The target was a DUF1934 domain-containing protein from Globicatella.

Target sequence: MKRESVTVKVTQKILDSTTKRIEKWRHQTQGEYYQLNSFEKITYEDQQGQMVHVKWFPNNGNLEISYGSTRLLFNKEEPTQLAYSTTQGLMVFDVLTHRISIANNKISVDYQLLNENKPIGDYDFRLIYHQ

Starting minibinder sequence: MSSEDLSPEQKAFVEAFDNGEDEGSQQGADVVDSGPPSWKPMMLPIVVKALKRLIREIEAGGANSKEDKERIKRLKIIIKEHEIALAQ

Computed backbone of the complex, before any changes:
Amino acid sequence: MKRESVTVKVTQKILDSTTKRIEKWRHQTQGEYYQLNSFEKITYEDQQGQMVHVKWFPNNGNLEISYGSTRLLFNKEEPTQLAYSTTQGLMVFDVLTHRISIANNKISVDYQLLNENKPIGDYDFRLIYHQ
Amino acid sequence: MSSEDLSPEQKAFVEAFDNGEDEGSQQGADVVDSGPPSWKPMMLPIVVKALKRLIREIEAGGANSKEDKERIKRLKIIIKEHEIALAQ
Repeated sequence: MKRESVTVKVTQKILDSTTKRIEKWRHQTQGEYYQLNSFEKITYEDQQGQMVHVKWFPNNGNLEISYGSTRLLFNKEEPTQLAYSTTQGLMVFDVLTHRISIANNKISVDYQLLNENKPIGDYDFRLIYHQ
Repeated sequence: MSSEDLSPEQKAFVEAFDNGEDEGSQQGADVVDSGPPSWKPMMLPIVVKALKRLIREIEAGGANSKEDKERIKRLKIIIKEHEIALAQ
């Protein structure tokens, strides 16, 4: 296992499917990079102190982003599902991955979320890291 | 590929970060609600939008049954909790 301290820059965008408004968020922080046998991972704390894990798999190009009990698996070949816990029960979202790009210390994913087969919006996640 | 082989889009994205695109941009002002949100806050508005849509659909169907009304009540509880969390 290889581990390095890195600077992490994250941009997240939401295109609201109803209003067509774009919302954008940015965050820069210190994090950790890990290189393991079957995957690489970045961990960082978000602005509320929650640990985020960004994991990618070189052999198949899949990407996973998780925090707390939330796990977003991105697969460019088939839809995946997010099971989201609420105080009133479980919500299920379909995750449609438009694109995953992993190269040169940059990770990005463009995806769509659906609930009960209805589009909620389109989303973009971008992460750049460097020592 | 090395970091020196960045596409024009990747270079523009990196330069926007480094140049502080928040320099009085109205796009930045429209997005920043008290500072850039984290991963948890990103899911909060997503859930709120989905639940508000679901309520509108139940209401468009008439919302006549006791079950419909109770479901709307529970969905509004989730929305309220998420909106409170967004305000923090």

Every structure here was modelled, and every effect on binding was a computational judgment of the predicted interface, with nothing measured.

Round 1 made the edits K11→T + D22→T in the starting design, our first parent. Binder K11 had no stable partner, while D22, in a loop, formed a salt bridge with target R26. The pair was predicted to be neutral, so the parent stayed. T11 found no partner either, T22 rested against target K24, and the binder shifted. Apparently the salt bridge was dispensable.

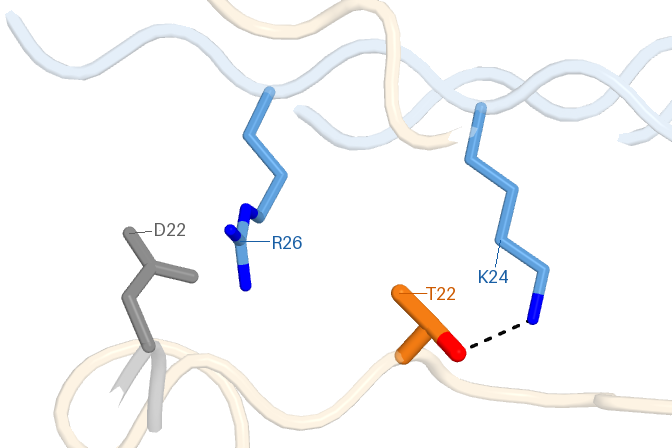
Binder edit D22→T near target K24 and R26, with the old side chain overlaid in gray, the new one in orange and target residues in blue. Dashes in these pictures mark polar contacts in a single prediction; the text goes by what most predictions agree on, which may be fewer bonds.

Round 2 tried S3→Y, at a position in the binder's N-terminal loop with no lasting contact. In silico it ran level with the parent and was set aside. The tyrosine lay against target H130, and binder M1 reached target N105 and Q131. Contacts from a flexible tail may gain little, because holding the tail still costs entropy.

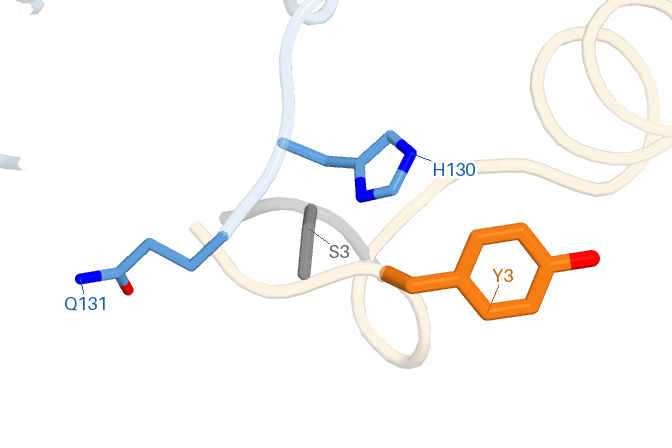
Binder edit S3→Y beside target H130 and Q131.

In round 3, L6→Y + D18→Q changed a tail residue and one in the binder's first helix, neither steadily touching the target. The prediction was neutral, and neither edit was kept. Both new side chains remained unengaged, and binder V31 lost its contact with target K24.

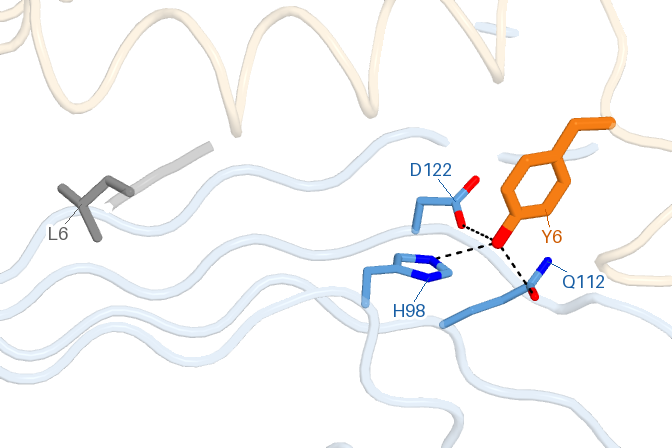
Binder edit L6→Y with target H98, Q112 and D122.

Round 4 combined K40→N + Q88→T. Binder K40, early in the second helix, leaned on target Y67, while the binder's C-terminal Q88 was free. The variant matched the parent in silico and went no further. In a shifted pose, N40 met target H27 and T88 grazed target Q48. The binder gained hydrogen bonds near its N-terminus, but its S38 let go of target D46, so gains and losses may have cancelled.

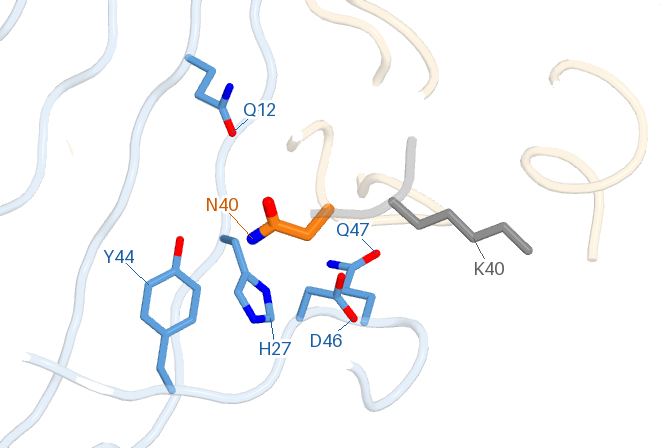
Binder edit K40→N among target Q12, H27, Y44, D46 and Q47.

Round 5 reversed a charge in the first helix with E9→R, where the glutamate had no regular partner. This was predicted to be neutral, leaving the parent in place. The arginine lay along target L15 and K20, where any benefit from packing may have been offset by the lysine's like charge.

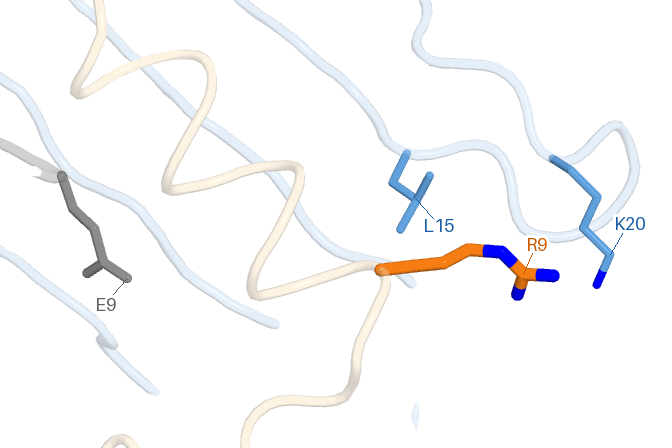
Binder edit E9→R next to target L15 and K20.

Round 6 brought M1→Y, replacing a methionine with no settled contact. The computed effect was neutral, and the edit was dropped. Y1 touched target P79 and L96 and made a main-chain hydrogen bond with target K76. As in round 2, extra contacts at the tail did not amount to a better design.

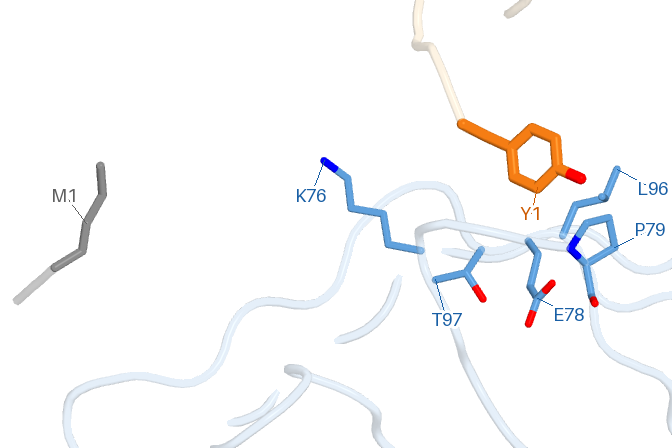
Binder edit M1→Y near target K76, P79 and L96.

Round 7 edited the second helix with P41→R + P45→K. Binder P41 sat against target Q48, and P45 had no consistent contact. This variant outperformed the parent in silico by a wide margin and became the new parent. Yet R41 simply kept the Q48 contact, and K45 only brushed target E23. Further along the helix, binder K49 and A50 gained contacts with target I120 and F93. A likely explanation lay in the backbone: proline cannot donate a helical hydrogen bond, so replacing it may have steadied the helix. This round alone could not divide the credit between the edits.

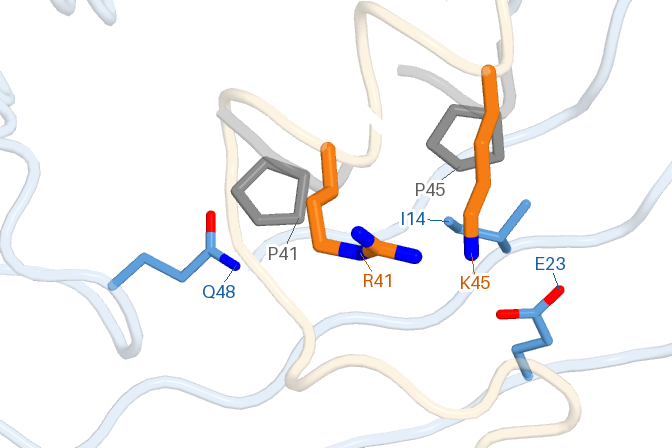
Binder edits P41→R + P45→K with target I14, E23 and Q48.

Round 8 applied E9→R to that new parent, whose E9 just skimmed target K106. It was again predicted to be neutral and was not retained. The arginine returned to target L15 and K20, while binder W39 lost its packing against target D46.

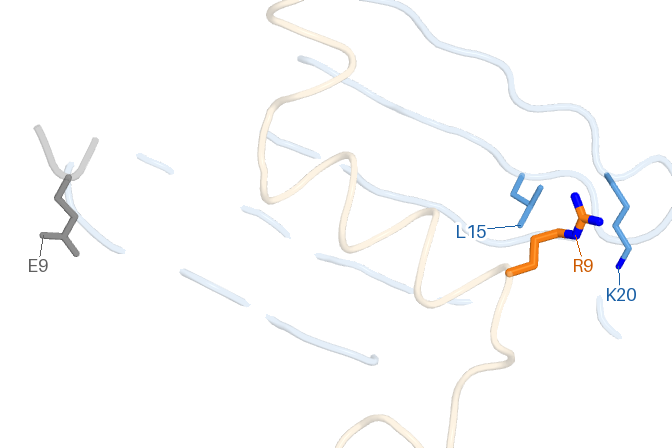
Binder edit E9→R alongside target L15 and K20.

Round 9 tested F17→Q in the first helix, where the phenylalanine rested on target R126. The variant tied with the parent in silico, so F17 stayed. Glutamine contacted target K13 and D124 and formed a backbone hydrogen bond with target R126. This charged patch seemed to accept a polar side chain as readily as a ring.

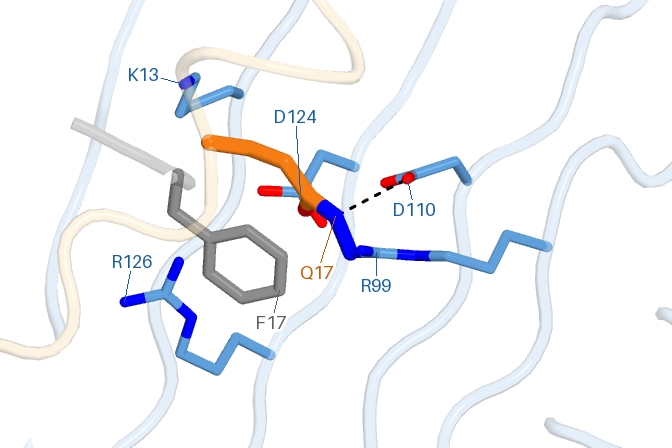
Binder edit F17→Q near target K13, D124 and R126.

Round 10 went back to the glutamate at the edge of target K106, with E9→F. The call was neutral, and the parent was unchanged. Phenylalanine settled on target L15 and K20, as arginine had. Since an uncharged ring did no better, repulsion was probably not the whole story in round 5, and that patch may simply have had little to offer.

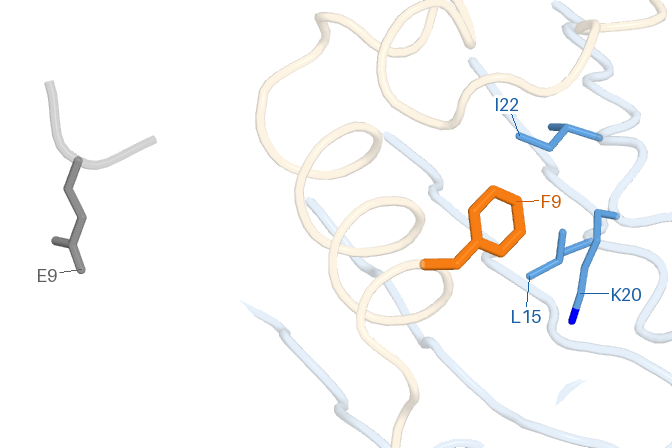
Binder edit E9→F beside target L15, K20 and I22.

Round 11 paired Q10→F + A50→L. Binder Q10 lightly touched target N104, N105 and K106, and A50, in the second helix, sat against target F93 and N115. Together the edits were predicted to be deleterious and were discarded. F10 moved onto target D122 and Y123, and L50 added target I120. But the pose shifted, separating binder W39 from target D46 and binder I46 from target F93. Added bulk at either site could have unseated the second helix.

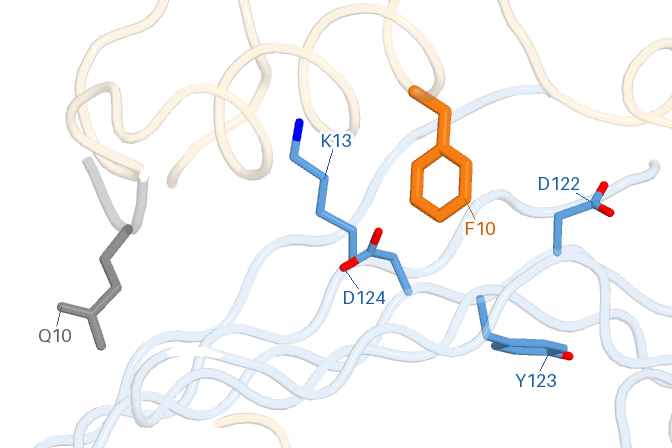
Binder edit Q10→F with target K13, D122, Y123 and D124.

Round 12 made I46→K + E81→R. Binder I46 nestled among target F93, L113, I120 and Y123, while E81, in the third helix, hydrogen-bonded to target T87. The variant underperformed in silico, and the parent stood. K46 kept three of those neighbours but lost F93, and R81 touched T87 without the hydrogen bond. Placing a charge in a hydrophobic pocket was a plausible cost, though the missing bond could also have mattered.

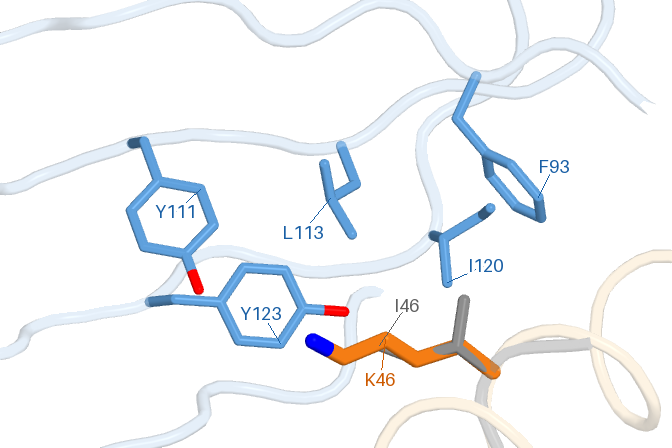
Binder edit I46→K among target F93, Y111, L113, I120 and Y123.

Round 13 turned to the loop just before the second helix with P37→F. The proline had rested on target W25. The edit was predicted to be beneficial and joined R41 and K45 in a new parent. F37 packed against both target W25 and Q12 and made backbone hydrogen bonds with target Q47, while binder M42 gained target Y123. Phenylalanine probably helped in two ways, offering a broad ring for packing and a backbone NH that proline lacks.

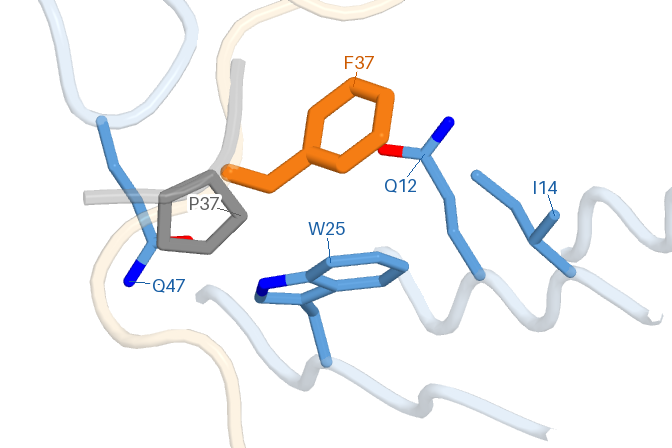
Binder edit P37→F near target Q12, I14, W25 and Q47.

Round 14 revisited E9→R, now in a parent whose E9 formed a salt bridge with target K20. In silico the swap was neutral, and glutamate remained. Arginine gave up the bridge and lay against target L15 and K20, which suggested that this ion pair contributed little overall.

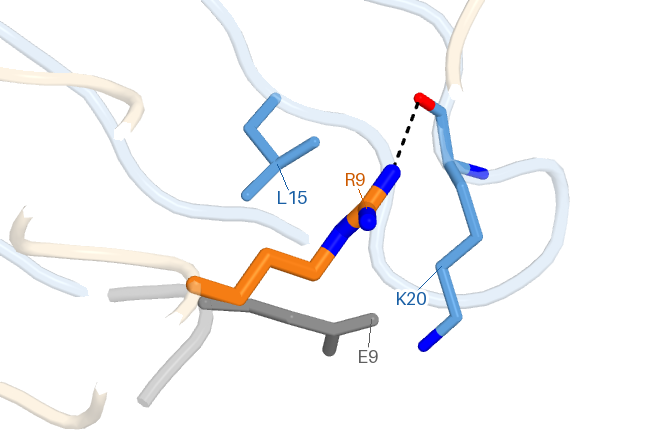
Binder edit E9→R shown with target L15 and K20.

Round 15 introduced V47→L in the second helix, where valine fitted against target Y84, M91 and F93. It was predicted to be strongly deleterious and was rejected. Leucine touched the same three residues, but the pose changed, and binder L6 and Q10 left target H98 and D122. The local contacts alone did not explain so large a drop. Perhaps the site fitted valine so closely that one more carbon and a different branch point displaced the binder.

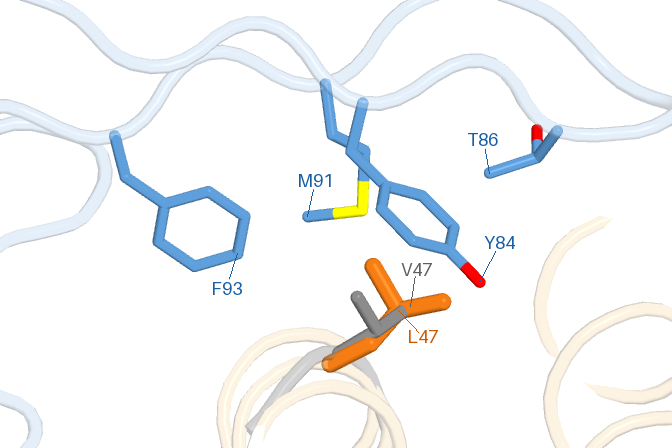
Binder edit V47→L beside target Y84, T86, M91 and F93.

In round 16, F17→Y added a hydroxyl to a ring that by now lay on target T11, K13, D124 and R126. The variant performed on a par with the parent in silico and was not adopted. Tyrosine kept the same neighbours and made no new hydrogen bond, consistent with a tolerant position.

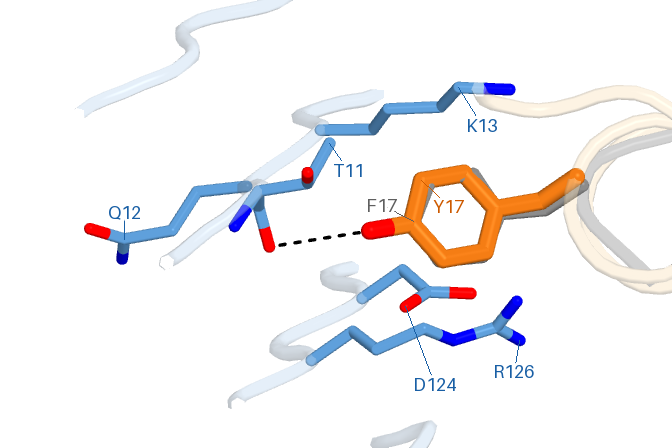
Binder edit F17→Y with target T11, K13, D124 and R126.

Round 17 restored a starting residue with R41→P, in a parent whose R41 had no persistent contact. The reversal was predicted to be neutral, so arginine was kept. Proline regained target Q48, and several contacts elsewhere rearranged. This pointed to P45→K as the likely source of the gain in round 7, although F37 had arrived in between. It also made chemical sense, since proline is often tolerated in a helix's first turn and disruptive further in.

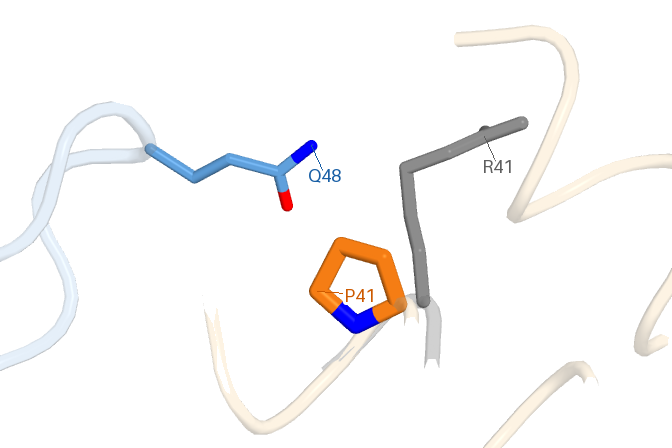
Binder edit R41→P next to target Q48.

Round 18 combined F13→L + A50→V. Binder F13, in the first helix, was surrounded by target K13, I14, L15, I22, D122, Y123 and D124, and binder A50 touched target N115. The pair underperformed the parent in silico and was not carried forward. L13 ended up on a different patch, at target K106 and I128, while V50 added target M91 and I120. Losing the ring may have released the first helix, but crowding at position 50 was also possible, as in round 11.

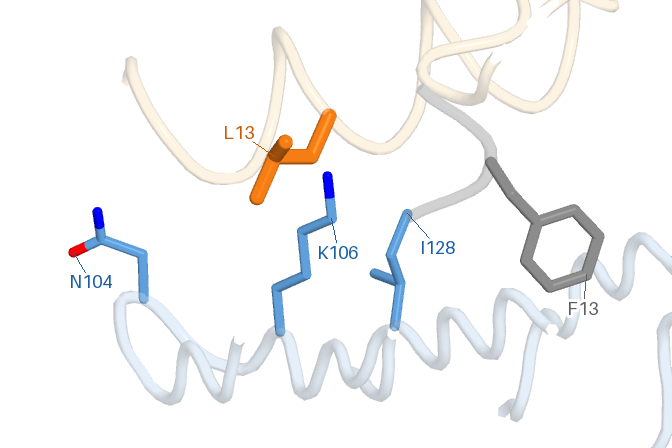
Binder edit F13→L near target N104, K106 and I128.

The best design overall was therefore the one from round 13, carrying P37→F + P41→R + P45→K. It far outperformed the start in silico, and its interface was predicted with confidence.

Final sequence: MSSEDLSPEQKAFVEAFDNGEDEGSQQGADVVDSGPFSWKRMMLKIVVKALKRLIREIEAGGANSKEDKERIKRLKIIIKEHEIALAQ

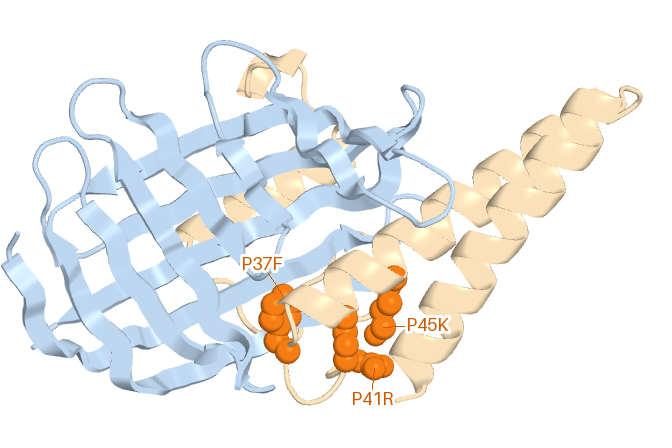
The whole final complex, with the target in pale blue, the binder in pale orange and the side chains that differ from the start as orange spheres.

So what did this target want from a binder? The predictions favored a second helix with no proline at position 45, laying hydrophobic side chains across the target's strands. Binder W39 sat among target V52, I65, Y67 and F125 and hydrogen-bonded to target Y44, with binder M42, M43, I46 and a compact V47 continuing that face. They also favored phenylalanine at binder position 37, against target W25. Around this core, binder K49 and E57 paired with target D16 and K118, and binder E81 and H82 hydrogen-bonded to target T87 and Y84.

The clearest thing to avoid was leucine at binder position 47. Paired edits argued, less firmly, for keeping a ring at 13, a hydrophobic residue at 46, a small one at 50, and the original Q10 and E81. Changes in the binder's tail or at positions 9, 17 and 41 made little difference to predicted binding, even when they added contacts.